The starting design is a 70-residue minibinder modelled against a YqgE/AlgH family protein from Flavobacteriales.

Target: MRSKVRNCSMEFVPPADAKPRTGQFLLSEPFMSDAWFGRKVVFLCDHDGDGSVGFVLDNFTDRPLKAVMDEAEEWPLQQTLAVGGPVHDDSLFYLHRMGDVVSGGMPVLPGLWLGGDFDELKAGLDSGRYGDGDVRFFVGYSGWTPGQLDAEVQTHSWYVHDAPLEEKLQAIFHPPEEGLWQGMLASKGPGHARATRLPVDPSLN

Starting design: RTSREESEISLLRELLRRGSISEEEFERLSRRARRGEMSEEEIKRLAREGRMSPFLFNLLYKGKFIKVDF

Folding the sequences together gives this model.
């Protein structure tokens, strides 16, 4: 198979037998043409037999939070809106580390919650004690119906990637402006690093 | 009218998106939700029949999101 590697053939395609789990990342395969997920990183908040919920971490917009929430003008947050996915794209969701002051959130990882009482979240942010490392807002989420994600893995659509908790929190709350997908994929090894350099559209290079 | 109403409508939108209820059913159930006529047990039954995960149900039904205009 050496000639296929030299012709930029994918020797390191996503394994069909990978098993996604809550709290892991999905990295789209290099040639995925999907407008929402092409060369994007998804953080899985939940995955079971009844479906999955996640957020795209690296689909940034130029829109400040104050464009959709007047309250954000007063908050010590520098983040812009990120698009978490196509589902419920008229709604904001929030991942946060403020479970000590925000009740009703769903635990996702140690020290990481999804949602909770928004008035309590606002009160925490109004105190000035919390910043971009403590909360991140997404418009919309990424959803999979029962069996859908597993089928997509079996058709080589996704690399499944795990990391230590601290690296997960860094990717969630402090993503680089560019290169999150490339860096994560490259961290899996030299063959994966080479895949990050393939052209998206081979006909156009 | 209420955060419960918004949560019920959002859950019904998800069931419509998944094909678990028809557009006609969505409109009928949405009118009932706006009138406060949906019981929690009926909402849970619809979610179960639509194979909605407990996590997604809690996300949408407990109102753990904010409605905005884009």
């Amino acid at each position: 198979m050496r000639s296929k590697v030299r012709n930029c053939s994918m020797e390191f395609v996503p394994p069909a037998d990978a098993k996604p789990r809550t709290g892991q990342f999905l990295l789209s395969e290099p040639f995925m043409s999907d407008a929402w997920f092409g060369r994007k990183v998804v953080f899985l908040c939940d995955h079971d037999g009844d479906g999955s919920v996640g957020f795209v971490l690296d689909n940034f917009t130029d829109r400040p939070l104050k464009a959709v929430m007047d309250e954000a003008e007063e908050w010590p947050l520098q983040q812009t809106l990120a698009v978490g996915g196509p589902v419920h794209d008229d709604s904001l969701f929030y991942l946060h580390r403020m479970g000590d002051v925000v009740s009703g959130g769903m635990p996702v990882l140690p020290g990481l919650w999804l949602g909770g009482d928004f008035d309590e979240l606002k009160a925490g942010l109004d105190s000035g004690r919390y910043g971009d490392g403590d909360v991140r807002f997404f418009v919309g989420y990424s959803g999979w119906t029962p069996g859908q994600l597993d089928a997509e893995v079996q058709t080589h659509s996704w690399y499944v990637h795990d990391a230590p908790l601290e690296e997960k929190l860094q990717a969630i709350f402090h993503p680089p402006e560019e290169g999150l997908w490339q860096g994560m994929l490259a961290s899996k090894g030299p063959g994966h690093a080479r895949a990050t350099r393939l052209p998206v559209d081979p006909s156009l290079n | 009218r209420t955060s419960r109403e918004e949560s019920e409508i959002s859950l019904l939108r998800e069931l419509l998106r998944r094909g678990s209820i028809s557009e006609e059913e969505f409109e009928r159930l949405s009118r009932r939700a706006r009138r406060g006529e949906m019981s929690e047990e009926e909402i849970k039954r619809l979610a179960r029949e639509g194979r909605m995960s407990p996590f997604l149900f809690n996300l949408l039904y407990k109102g753990k999101f904010i409605k905005v205009d884009f």

Binder helix 1 lies against target V87, H88, D90 and Y141. Helix 4 covers a largely hydrophobic strand surface including target V53, F93, M106 and L114, and the binder's tail pairs with the backbone of target D90 and L92. All structures and binding effects here are computed, so however plausible, they remain unmeasured.

## Candidate 1

Problem: Binder E14 hydrogen-bonds to target Y141, R18 touches T145, L60 touches H88, and K64 contacts G104 and M106. What follows from E14D, R18E, L60S and K64E?

Solution: Predicted affinity decreases sharply, and no reliable pose emerges. The added negative charge may suit this acidic target poorly, but no change is isolated.

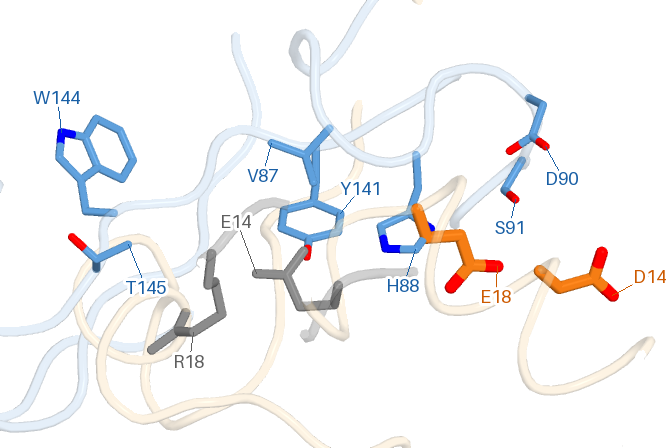
R18E and E14D, laid onto the earlier pose near target H88, Y141 and T145, with old side chains gray, new ones orange and target residues blue. Dashes in these pictures mark polar contacts in a single prediction; the text counts only contacts that most of the models share.

## Candidate 2

Problem: Binder F55 rests on target C45, D46, V53, M106 and L114; L60 on H88; F65 on S91 and F93; and I66 on L92, Y94 and F118. How do F55L, L60F, F65Y and I66V fare?

Solution: The candidate is predicted to bind far more weakly, with no dependable pose. Individually conservative changes may add up to a poor fit.

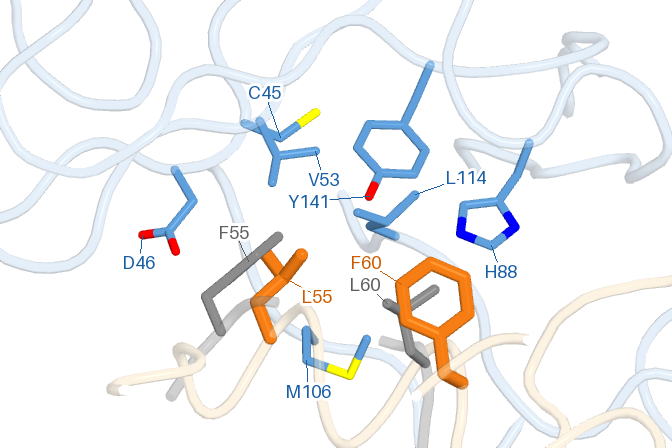
F55L and L60F near target V53, H88 and M106.

## Candidate 3

Problem: Binder E14 bonds to target Y141, F55 covers the V53 patch, N58 grazes M106, and F70 contacts V68, L81, D90 and V139. What about E14L, F55Y, N58K and F70I?

Solution: Predicted affinity drops steeply, and the placement is uncertain. Leucine cannot make E14's hydrogen bond, though any of the changes could contribute.

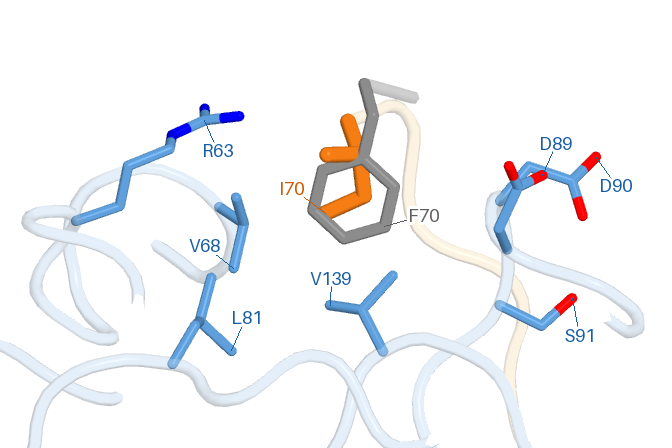
F70I near target V68, L81 and V139.

## Candidate 4

Problem: Binder I66, in the tail, pairs with the backbone of target L92 and touches L92, Y94 and F118. What does I66V do alone?

Solution: Predicted affinity is essentially unchanged, and the starting design remains the current lead. Valine gives up packing against target L92 and Y94 but keeps F118 and the backbone bond, which may matter more.

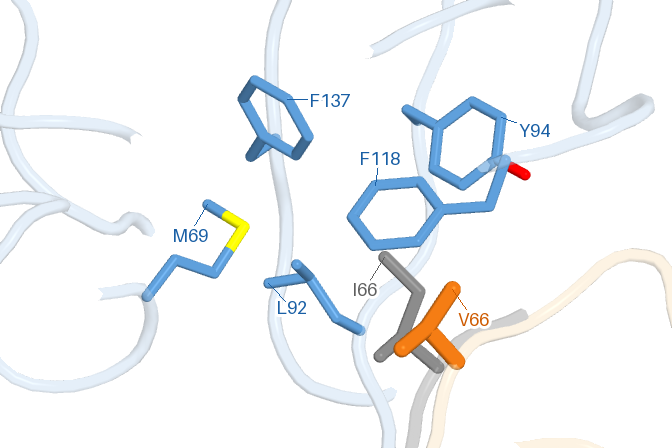
I66V near target L92, Y94 and F118.

## Candidate 5

Problem: Binder R51 engages target G49, D50 and P146, E14 bonds to Y141, F55 covers the V53 patch, and F65 touches S91 and F93. What do E14L, R51A, F55N and F65H bring?

Solution: Much weaker binding is predicted, without a trustworthy pose. Removing polar links and hydrophobic bulk together probably leaves too little support.

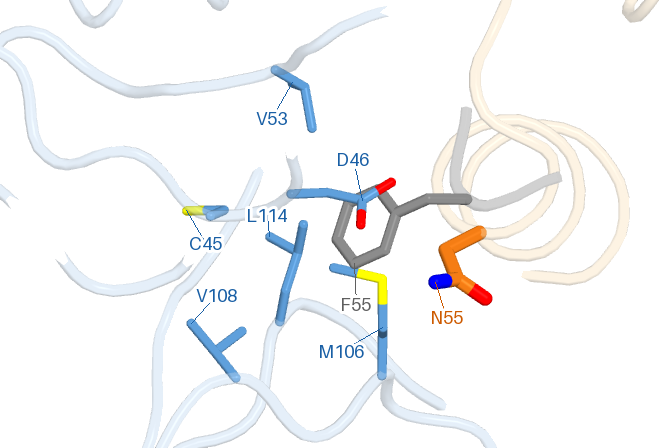
F55N near target C45, V53 and M106.

## Candidate 6

Problem: Binder F55, on helix 4, spans target C45, D46, V53, M106 and L114. What is the effect of F55V?

Solution: Predicted affinity decreases. Valine reaches only target D46, and binder L59 and K64 lose M106. It is probably too small to cover this patch.

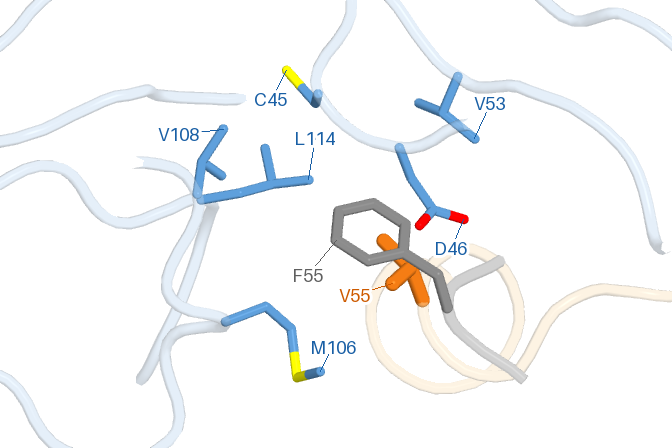
F55V near target D46, V53 and M106.

## Candidate 7

Problem: The same patch under binder F55 includes the acidic target D46. How does F55N fare?

Solution: The candidate is predicted to bind more weakly. Asparagine hydrogen-bonds to target D46 and touches M106, but leaves C45, V53 and L114. As with valine, lost hydrophobic coverage is the likely cost.

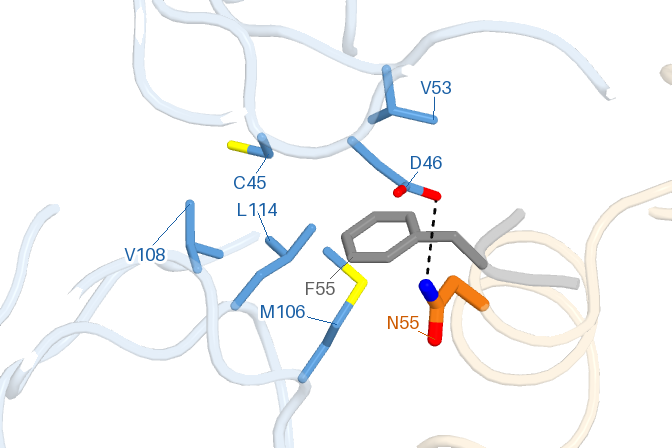
F55N near target D46, M106 and L114.

## Candidate 8

Problem: Binder E14 bonds to target Y141, while tail residues F65, I66 and V68 run along target D90 to F93. What results from E14I, F65D, I66V and V68I?

Solution: Predicted affinity falls greatly, and the pose is unresolved. I66V was neutral alone, so suspicion falls on the other changes or their combination.

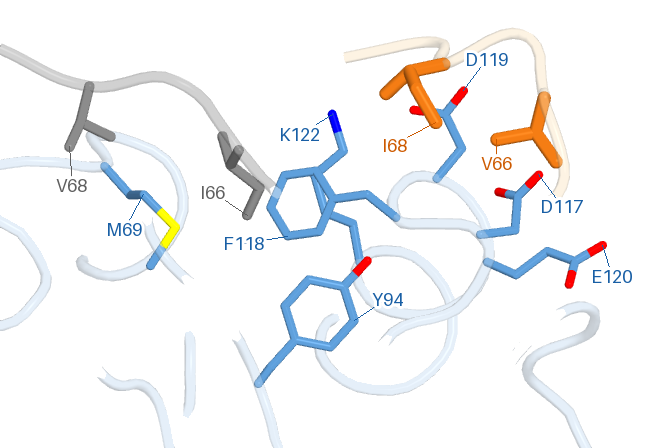
I66V and V68I, laid onto the earlier pose, with target M69, Y94 and F118.

## Candidate 9

Problem: Binder K64, in the loop after helix 4, hydrogen-bonds to the backbone of target G104 and touches M106. What does K64L do?

Solution: The candidate is predicted to bind more tightly and becomes the current lead. Leucine loses the bond but contacts target M106 and G116, while binder F55 gains V108. A nonpolar side chain probably suits this edge of the patch better than a charged one.

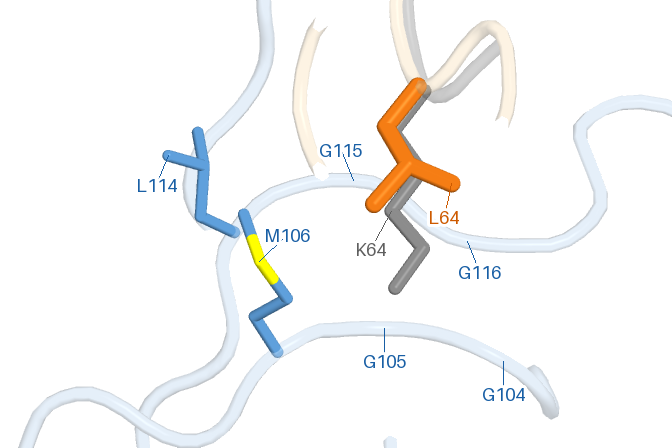
K64L near target G104, M106 and G116.

## Candidate 10

Problem: Binder R17 touches target V87, R18 skims D50 and T145, L59 rests on F93, M106 and L114, and V68 contacts D90, L92 and the target's own V68. What about R17Q, R18E, L59K and V68T?

Solution: Predicted affinity decreases heavily, with no convincing pose. Lysine on a hydrophobic surface is a plausible but untested cause.

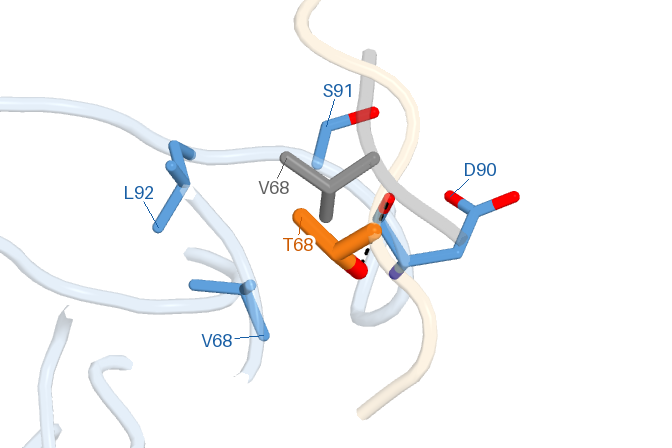
Binder V68T near target V68, D90 and L92.

## Candidate 11

Problem: Binder F65, in the tail, lies on target S91 and F93. How does F65Y compare?

Solution: Predicted binding stays about level, and the current lead stands. Tyrosine keeps both contacts, suggesting room for its hydroxyl, although binder R13 loses target H88 and D90.

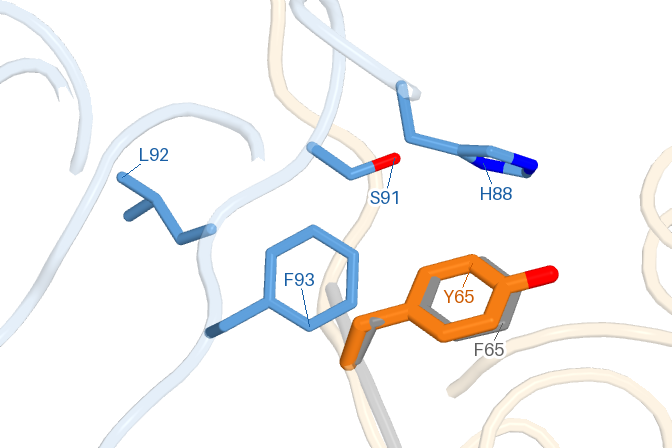
F65Y near target S91 and F93.

## Candidate 12

Problem: Binder R1, at the N-terminus, has no lasting target contact. What does R1S do?

Solution: Predicted affinity holds steady, and the change is not kept. Serine is just as detached, which likely explains the result.

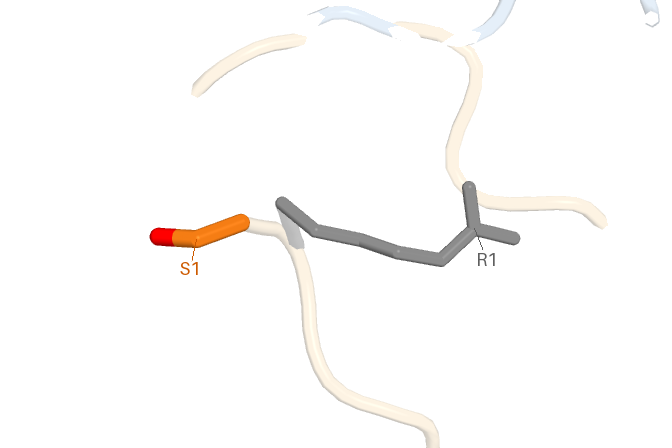
R1S, with no target residue close enough to draw.

## Candidate 13

Problem: Binder S53, just before helix 4, touches target D50 in an acidic loop. What follows from S53K?

Solution: The candidate is predicted to bind much more weakly. Lysine forms salt bridges with target D46 and D48 and bonds to the G51 backbone, but binder R51 loses G49 and P146, and F55 loses V108. The new links may come at the expense of the surrounding fit.

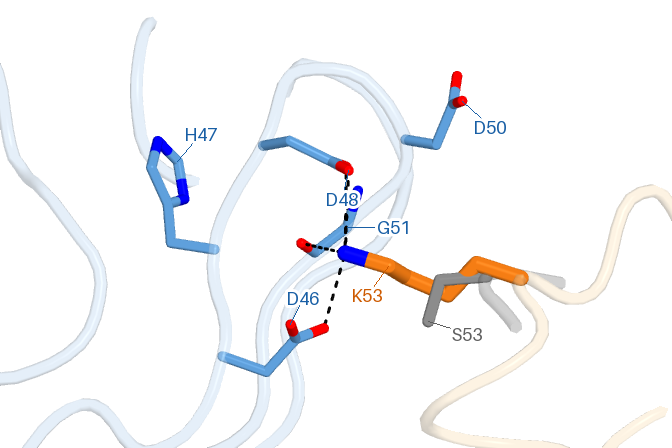
S53K near target D46, D48 and D50.

## Candidate 14

Problem: Binder S10 brushes target H88, K67 forms a salt bridge with D90, V68 contacts target V68, D90 and L92, and F70 touches target V68, D90 and V139. How do S10M, K67P, V68I and F70Q fare?

Solution: Predicted affinity increases, making this the current lead. Binder M10 settles against target H88, I68 adds S91 and V139, P67 loses the salt bridge, and Q70 disengages. Binder E14 also gains a bond to target H88. Better packing may outweigh the losses, but no single change can be credited.

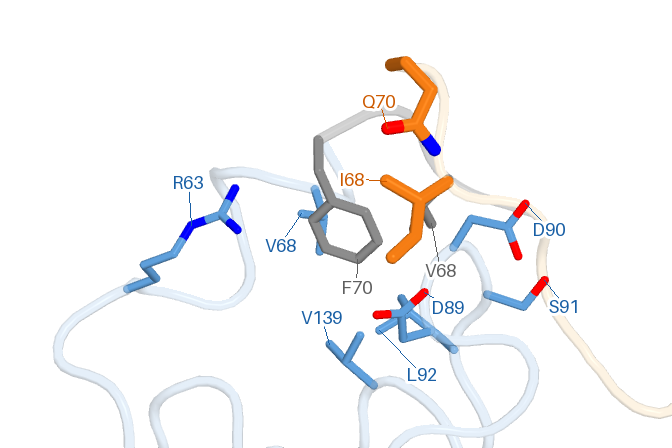
Binder V68I and F70Q near target V68, D90 and V139.

## Candidate 15

Problem: Binder R4, early in helix 1, makes no persistent target contact. What about R4Q?

Solution: Predicted binding is much the same, so the current lead stays. Glutamine also makes no lasting contact, suggesting this position lies outside the interface.

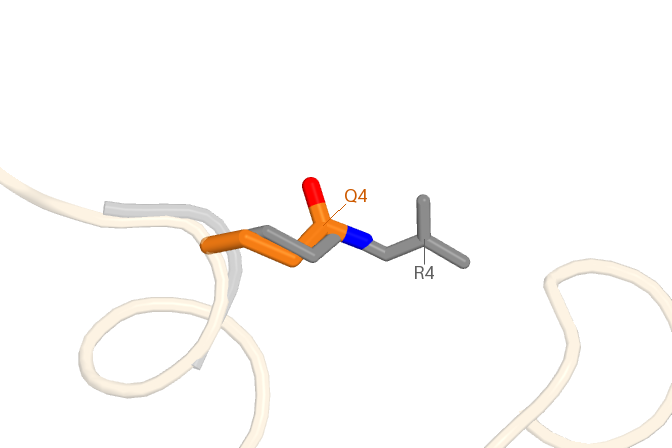
R4Q, with no target residue within drawing range.

## Candidate 16

Problem: Binder E14, on helix 1, now hydrogen-bonds to target H88 and Y141. What does E14Q do?

Solution: Predicted affinity decreases sharply. Glutamine keeps target H88 but loses Y141, and binder F55 loses V108. The carboxylate, which accepts hydrogen bonds at both oxygens, seems better able to bridge the two partners.

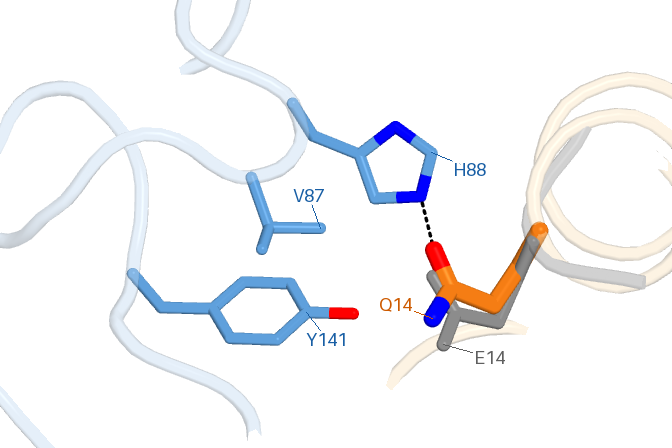
E14Q near target H88 and Y141.

## Candidate 17

Problem: In the current lead, binder R1 forms a salt bridge with target D119. How does R1S fare here?

Solution: Predicted affinity hardly moves, and the change is not kept. Serine loses the bridge, which, at a chain end, was probably worth little.

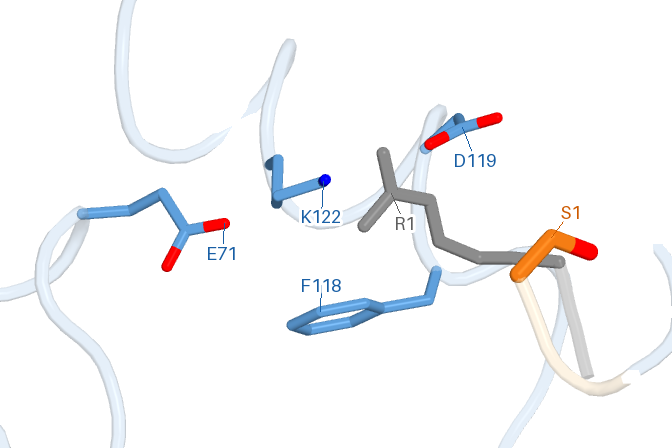
R1S near target F118 and D119.

## Candidate 18

Problem: Binder E14 bonds to target H88 and Y141, M52 grazes D50, F55 covers the V53 patch, and F65 touches S91 and F93. What comes of E14G, M52F, F55L and F65V?

Solution: Far weaker binding is predicted, with no credible pose. Losing E14 and F55, each sensitive alone, is a likely reason.

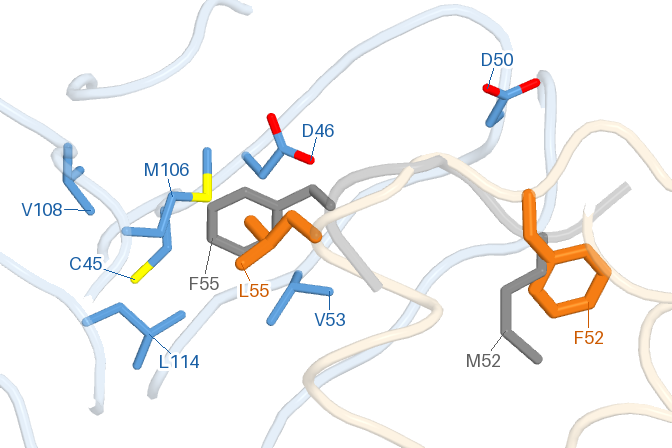
F55L and M52F near target D50, V53 and M106.

## What the target wants

The best design is candidate 14, carrying S10M, K64L, K67P, V68I and F70Q. It has a confidently modelled interface and is predicted to bind far more tightly than the start.

Final design: RTSREESEIMLLRELLRRGSISEEEFERLSRRARRGEMSEEEIKRLAREGRMSPFLFNLLYKGLFIPIDQ

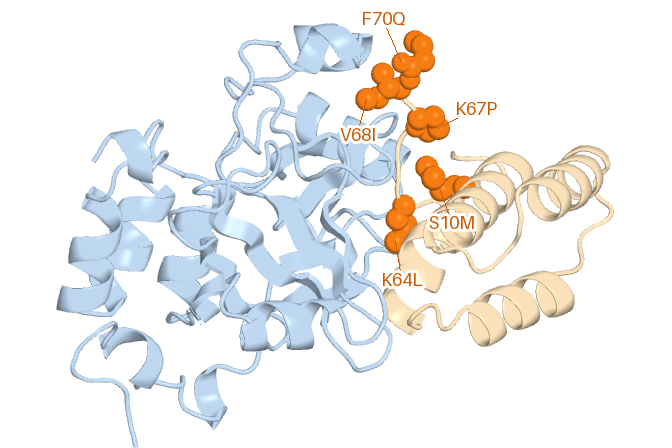
The final complex, with the target pale blue, the binder pale orange and side chains that differ from the start as orange spheres.

The predictions favor a large hydrophobic side chain at binder position 55, with phenylalanine covering target V53, M106 and L114. They favor glutamate at 14, bonding to target H88 and Y141, and leucine over lysine at 64. Binder L56 and L59 extend the hydrophobic surface and R51 holds the target's acidic loop, though none was changed alone.

In the modelled tail, binder positions 66 and 68 pair with the target backbone. Isoleucine or valine serves at 66, and phenylalanine or tyrosine at 65. M10 and I68 are supported only as part of a group, while positions 1 and 4 appear tolerant.

The predictions argue against small or polar residues at binder position 55, glutamine at 14, and lysine at 53, even with its added salt bridges.